# Interface mutations in a minibinder against Bacteroides dihydrofolate reductase

The binder covers a surface of Bacteroides dihydrofolate reductase made largely of loops, where aromatic side chains and prolines lie among charged and polar residues. It is a 93-residue minibinder that meets this surface with its third and fourth helices and the loop between them.

Target sequence: MAKVKVVMAVTLDGFLPKENEHLMQWLKNDNRGFPRWRDGCTYPLFPHYPLLDLICQKNRESDSFIYLAEILDEETAELLRGLSLYKLVDEMIVYQVPVSYGTGFNLKNHFQPDNWMLCKIKSFRNNICCMRYKRVPDGKTL

Starting binder sequence: KELEELLKSKKFRKKIRKKVKELMKEIEKEKGKKSKSAKYVLETIDFILGKRKGKVPVEAQAIALKRVLRHAKKKNKEVADAIEKFIKEEAKK

Predicted starting complex, target first:
């Protein structure tokens, strides 16, 4: 079964980092940031990708077929909403940026209630932390 | 299929990516929703065929390319047809 991965960055207090945020340039361009996940990606998911097609394709393809959704703005956040609604995300990669905004665009309404298992965590000298979570299958408890 | 064999050729992939970039320049002269959708398709094709460190299997690249072209025929038929025609022409060489 093909894998669906989501990569995103969030501030310490849960907001989507702004495009001009200094550390976002590192995340977008450094091989330890978002580019790492593009290297293994078979098909980049874009806003308005037909999710019914994704459900069928995911079941037909091997686990070497990797879809990647990069959540960068409000438009790509709607892709996350759809992926979450259909429980299509296999792995969530979260880069925590060490800033607090207090207000801004929050992703809380783009998730469904679900359980996630932390599989790996890595910190960097610029104080960014990368956390990798896999979705816990329905009916399983942590 | 024959697309899988063609995609093993670095030269073939480079030629398709060059054609994609030419079409992106043509589309940048146009504005509107249709231009954005067409650019999105072309960027996806370039990404699928691009050089990647993780080595995506050629079989998966062929499947991905066929799918983006099939989706493009629904909304960007001219772009999809142009790429498919170019692929067919290059395959005869």
């Amino acid at each position: 079964m093909a894998k669906v991965k989501v990569v995103m960055a969030v501030t310490l207090d849960g907001f989507l980092p702004k495009e001009n945020e200094h550390l976002m340039q590192w995340l977008k361009n450094d091989n330890r940031g978002f580019p790492r996940w593009r290297d293994g990606c078979t098909y980049p998911l874009f806003p308005h990708y037909p999710l019914l097609d994704l459900i069928c394709q995911k079941n037909r393809e091997s686990d070497s077929f990797i879809y990647l959704a990069e959540i960068l703005d409000e438009e790509t956040a709607e892709l996350l909403r759809g992926l979450s609604l259909y429980k299509l995300v296999d792995e969530m990669i979260v880069y925590q940026v060490p800033v607090s905004y207090g207000t801004g665009f929050n992703l809380k309404n783009h998730f469904q209630p679900d359980n996630w298992m932390l599989c790996k965590i890595k910190s960097f000298r610029n104080n960014i932390c990368c956390m990798r979570y896999k979705r816990v299958p329905d009916g399983k408890t942590l | 299929k024959e697309l899988e064999e063609l995609l093993k050729s670095k030269k073939f992939r480079k030629k398709i990516r060059k054609k994609v970039k030419e079409l992106m320049k043509e589309i940048e002269k146009e504005k509107g929703k249709k231009s954005k959708s067409a650019k999105y398709v072309l960027e996806t094709i370039d990404f699928i065929l691009g050089k990647r460190k993780g080595k995506v299997p050629v079989e998966a690249q062929a499947i991905a390319l066929k799918r983006v072209l099939r989706h493009a025929k629904k909304k960007n038929k001219e772009v999809a047809d142009a790429i498919e025609k170019f692929i067919k022409e290059e395959a005869k060489k």

All structures and changes in binding described here are computed, and none is measured in the laboratory. Each mutant is made from the best design so far, called the parent, and compared with it.

## Helices 3 and 4 and the connecting loop

The first mutant combines F47H and A60D. In helix 3, F47 rests against target R38, C41 and P44, while A60 in helix 4 touches target F65. The predicted affinity conferred by the pair far exceeds that of the starting design. H47 keeps the same neighbours and adds hydrogen bonds to target R38, including its backbone. D60 stays against target F65 and hydrogen bonds to target S64. Adding polar bonds without giving up packing probably explains the gain, though neither mutation can be credited alone. Both are carried forward.

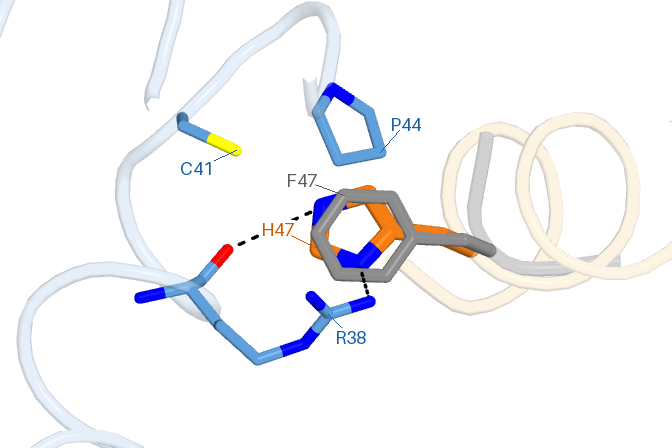
F47H beside target R38, C41 and P44, with the old side chain in gray, the new one in orange and target residues in blue. In every panel, a dashed line is a polar contact in that particular model; some don't hold up in repeat predictions, and the text doesn't count them.

A64S adds a hydroxyl to a helix 4 alanine that touches target F65. Against the target, this form is predicted to perform far worse than the parent. S64 lies against target Y43 instead, binder D60 loses its bond to target S64, and binder Y40 loses contact with target F46. The site may be too tight and nonpolar for a hydroxyl with no partner.

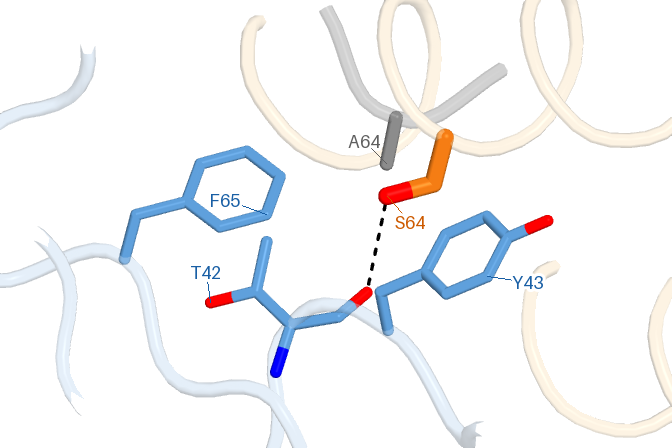
A64S with target T42, Y43 and F65.

V56I enlarges a loop residue that sits on target T42. Modelled affinity after the mutation is essentially unchanged, and the parent is kept. Isoleucine makes the same contact, suggesting that the extra carbon fits but adds little.

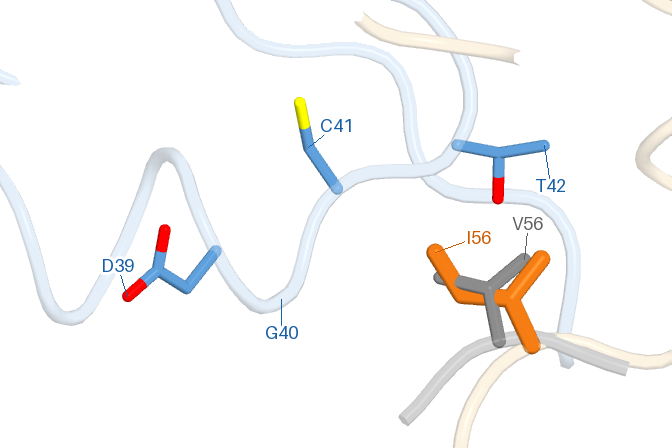
V56I alongside target D39, G40, C41 and T42.

Y40H replaces a helix 3 tyrosine that lies against target F46 and P47 and hydrogen bonds to target E75. For predicted binding, the mutation is harmful. H40 retains only the F46 contact, and the salt bridge from binder K36 to target E75 disappears, as does some packing by binder T44 and A64. The shorter ring seems unable to reach both the nonpolar patch and the carboxylate.

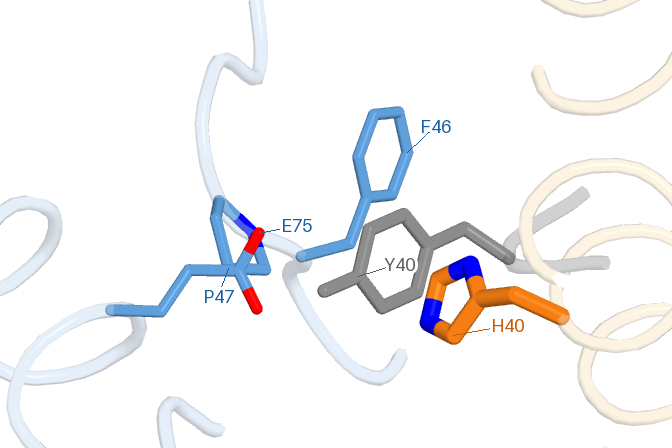
Y40H with target F46, P47 and E75.

R52Y and I63M alter a loop arginine that forms a salt bridge with target D39 and a helix 4 isoleucine that touches target F65. This variant's computed affinity sinks below the parent's. Y52 touches D39 without pairing with its charge, while M63 reaches target E61 as well as F65. The lost salt bridge may outweigh the added contacts, but the two effects are not separated here.

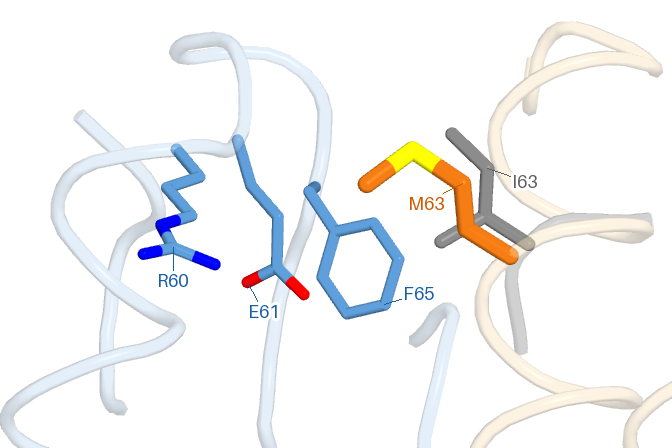
I63M near target R60, E61 and F65.

R52V changes only the arginine paired with target D39. Introduced into the binder, it compromises predicted affinity. Valine, like tyrosine, touches D39 but cannot form a salt bridge, so both results suggest that the positive charge is useful.

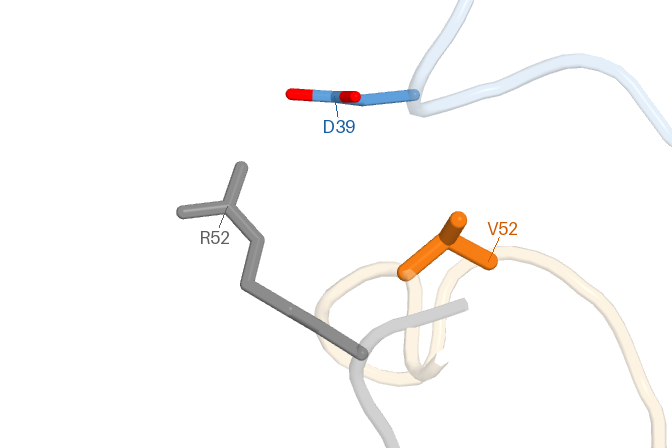
R52V beside target D39.

## The helix faces around target Y43 and F46

R67K changes a helix 4 arginine that lies along target Y43 and Q57, forms a salt bridge with target E61, hydrogen bonds to target Y67 and sits near the like charge of target R60. The predicted affinity conferred by lysine roughly equals that of the parent, which is retained. K67 keeps the salt bridge, touches both target tyrosines and hydrogen bonds to Q57. A long side chain with a polar tip apparently does the job without arginine's particular geometry.

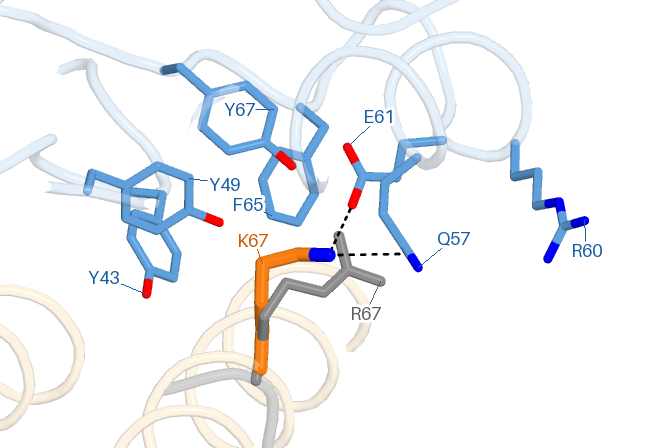
R67K among target Y43, Q57, R60, E61 and Y67.

A64V puts a branched side chain in place of the alanine facing target F65. In the prediction, this form performs far worse than the parent. No reliable bound arrangement emerges, so there are no new contacts to interpret. Since both serine and the nonpolar valine fare badly, limited space is a plausible common cause.

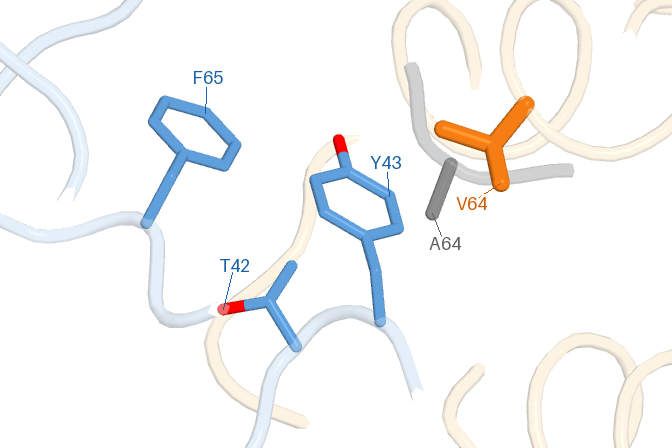
A64V with target T42, Y43 and F65.

T44Y and K74R change a helix 3 threonine nestled against target Y43, P44 and F46 and a helix 4 lysine that only grazes target D53. Expected affinity after these mutations is greatly reduced, and the binder cannot be placed on the target with confidence. Crowding by the large ring at position 44 seems a likelier cause than the conservative change at the edge, although neither is tested alone.

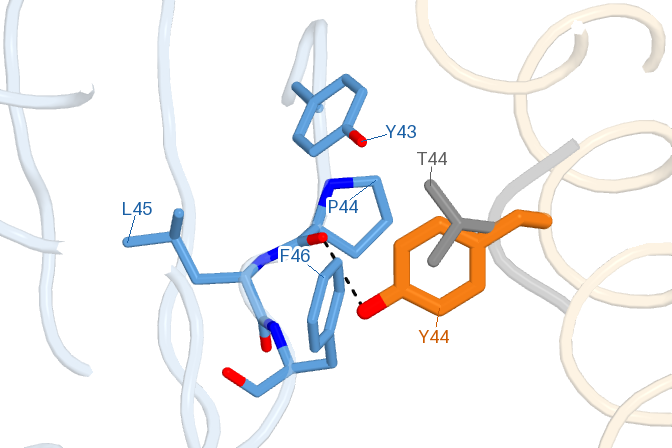
T44Y against target Y43, P44, L45 and F46.

P57K and H71F replace a loop proline just within reach of target S64 and a helix 4 histidine resting on target F46 and P50. For binding to the target, the pair is predicted to be beneficial. K57 hydrogen bonds to S64, and F71 keeps the histidine's partners. The gain could come from the new bond, from a more hydrophobic ring on a nonpolar patch, or from both. This mutant becomes the parent.

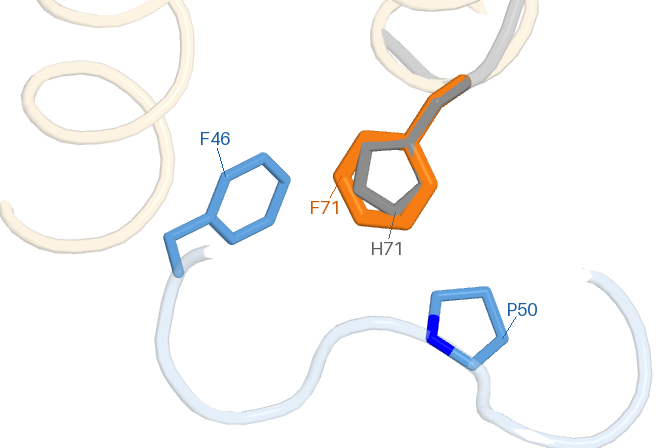
H71F beside target F46 and P50.

H47N and F71E act on the histidine that contacts target R38, C41 and P44 and the phenylalanine on target F46 and P50. The variant's modelled affinity falls below the parent's. N47 touches only P44 and loses the hydrogen bond to the R38 backbone. E71 gives up F46 and brings a negative charge near target D53. Either change could be costly, and a new salt bridge from binder K74 to D53 does not make up the difference.

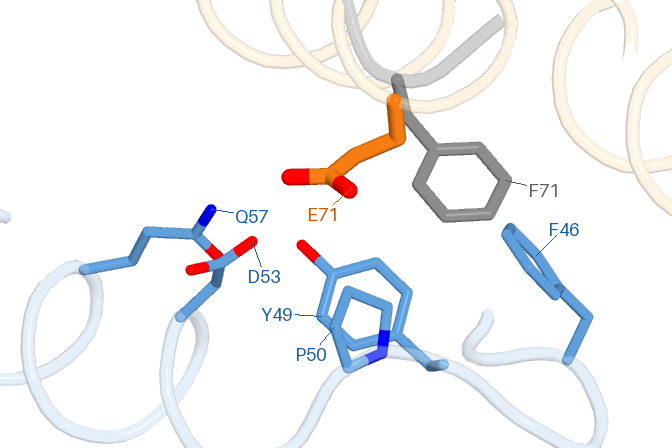
F71E with target F46, Y49, P50, D53 and Q57.

T44S removes a methyl group from the threonine set against target Y43, P44 and F46. Introduced into the binder, it gives a lower predicted affinity. Serine hydrogen bonds to the P44 backbone but keeps its packing only with F46. Binder I48 and A64 also lose contact with target Y43 and F65, respectively. Threonine's compact, branched shape probably helps seat the helices.

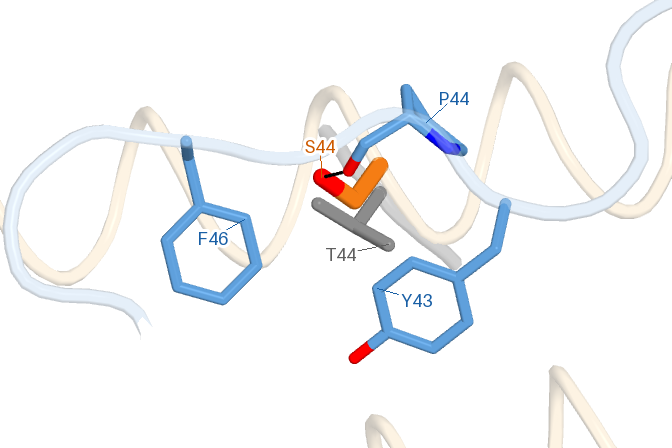
T44S beside target Y43, P44 and F46.

## The flanks at target E61 and E75

D60A and R67L make two helix 4 positions nonpolar. In the parent, D60 bonds to target S64 and touches target F65, while R67 makes polar contacts with target E61 and Y67. The computed affinity conferred by the pair trails that of the parent. A60 still touches F65, and L67 lies along target Y43 and Q57, but the polar bonds are gone. Packing alone appears to be a poor substitute at one or both sites.

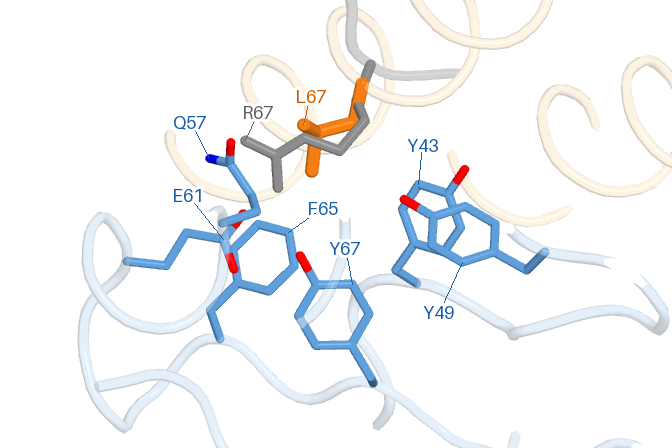
R67L among target Y43, Q57, E61, F65 and Y67.

Y40N and K55V replace the tyrosine spanning target F46, P47 and E75 and a loop lysine that brushes target D39 and G40. This form is predicted to perform worse than the parent. N40 reaches only F46, while V55 remains as marginal as the lysine. The resemblance to Y40H points to position 40, without excluding a cost from K55V.

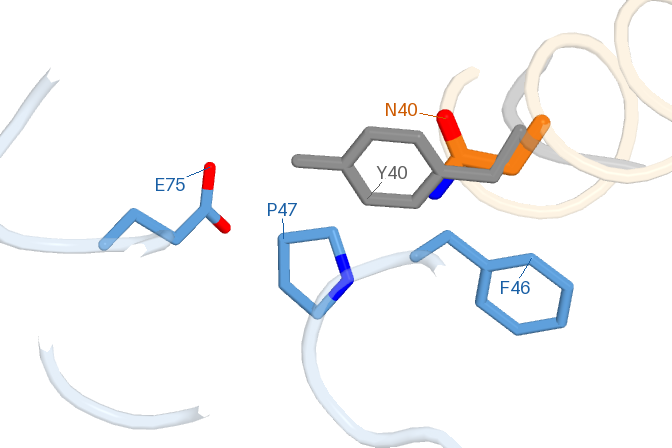
Y40N with target F46, P47 and E75.

D60N and A64L neutralize the aspartate bonded to target S64 and enlarge the alanine that, in this parent, touches target Y43 and F65. Predicted affinity after the two mutations is sharply reduced. The modelled complex is too uncertain for its contacts to be read. The result fits a size limit at position 64 and leaves the effect of D60N unresolved.

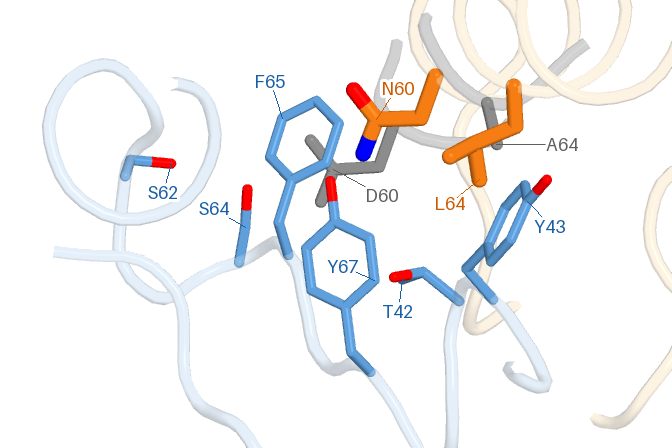
A64L and D60N near target T42, Y43, S62, S64, F65 and Y67.

Y40R and V68Y exchange the tyrosine on target F46, P47 and E75 and a helix 4 valine on target Y43. For modelled binding, the combination is harmful. Y68 reaches both Y43 and F46, but R40 finds no lasting partner. Binder K36 loses its salt bridge to E75, and binder T44 loses contact with target Y43 and P44. A ring added on helix 4 apparently does not replace the one removed from helix 3, and it may itself disturb the fit.

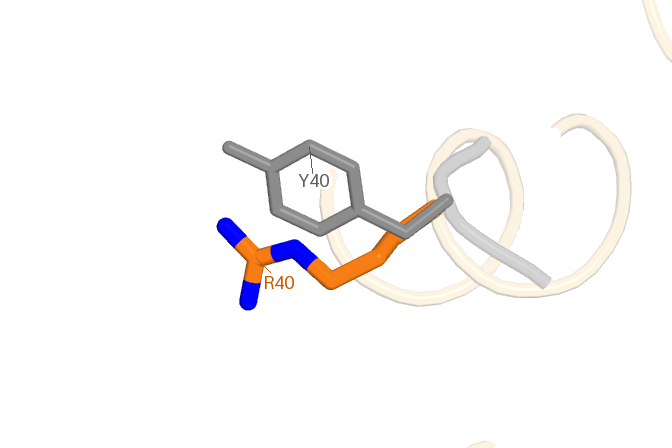
Y40R with the old binder laid onto the new pose, where no target residue is close enough to be drawn.

R67Y places an aromatic ring where arginine lies along target Y43 and Q57 and bonds to target E61 and Y67. The variant's affinity is predicted to rise above the parent's. The binder's new tyrosine fits against target Y43, Q57, E61 and F65 and hydrogen bonds to E61. Elsewhere, binder H47 gains a bond to the backbone of target C41. Broader packing with a polar tip retained probably more than repays the lost salt bridge. The mutation is carried forward.

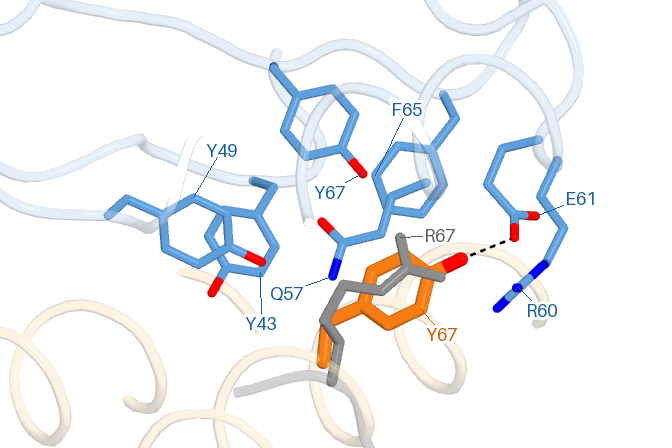
R67Y among target Y43, Q57, R60, E61 and F65.

Y40E and T44S together alter the helix 3 face, where Y40 contacts target F46, P47 and E75 and T44 contacts target Y43, P44 and F46. Introduced into the binder, they severely compromise predicted affinity. The binder shifts on the target, with E40 bonding to target N59 and S44 touching target Y86. Weakening two neighbouring supports may be enough to dislodge the helix.

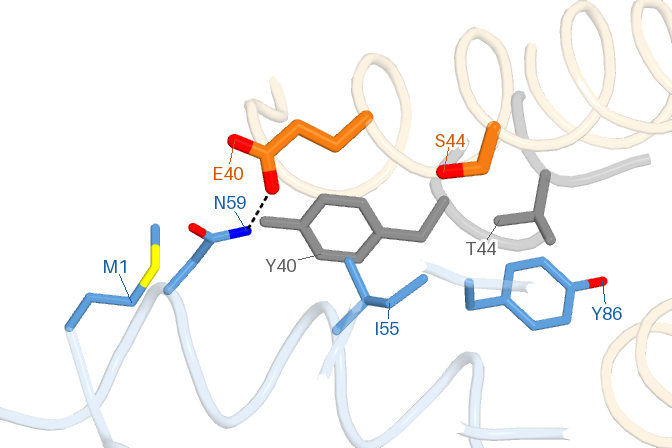
Y40E and T44S with target M1, I55, N59 and Y86, the old binder laid onto the new pose.

Y40E alone removes the same tyrosine from target F46, P47 and E75 while leaving binder T44 in place. The expected affinity it confers trails that of the parent. E40 still touches F46, but it sets a negative charge near E75, probably trading a hydrogen bond for repulsion. The loss is milder than in the double mutant, which suggests that T44S adds to the damage there.

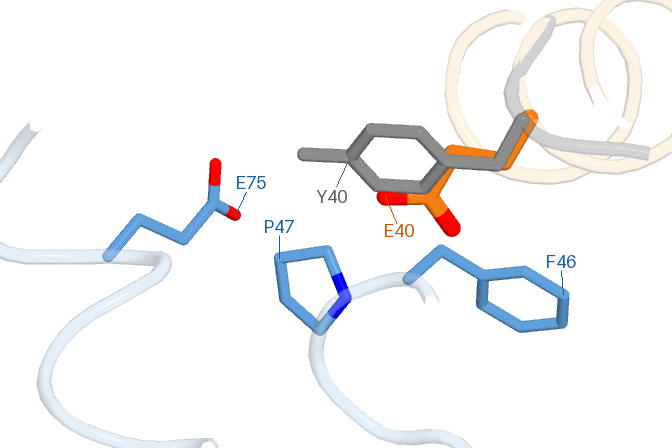
Y40E with target F46, P47 and E75.

## The interface as a whole

The best design carries F47H, P57K, A60D, R67Y and H71F. Its interface is modelled with confidence, and its predicted binding is far better than that of the starting design.

Final binder sequence: KELEELLKSKKFRKKIRKKVKELMKEIEKEKGKKSKSAKYVLETIDHILGKRKGKVKVEDQAIALKYVLRFAKKKNKEVADAIEKFIKEEAKK

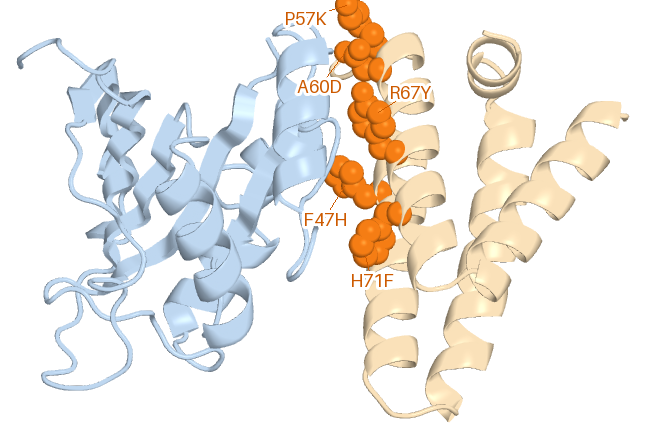
The final complex, with the target in pale blue, the binder in pale orange and side chains that differ from the start as orange spheres.

On helix 3, the predictions favor tyrosine at position 40, which covers target F46 and P47 while bonding to target E75. They also favor a compact threonine at 44 and a histidine at 47 that combines packing with hydrogen bonds to the target backbone. On helix 4, they favor alanine at 64 and a large side chain with a polar tip at 67, where tyrosine is preferred and lysine is comparable to arginine. In the loop, arginine at 52 is preferred to the neutral residues tried, while position 56 accepts valine or isoleucine.

The favored design also offers hydrogen bonds to target S64 from binder K57 and D60, and a hydrophobic ring at 71 over target F46, Y49 and P50. As with H47, the support for these comes only from paired mutations. The predictions argue against enlarging binder A64, against trimming or greatly enlarging T44, and against replacing Y40. They also caution against stripping the polar groups from positions 60 and 67 together, and against placing acidic side chains beside target E75 or, less certainly, target D53.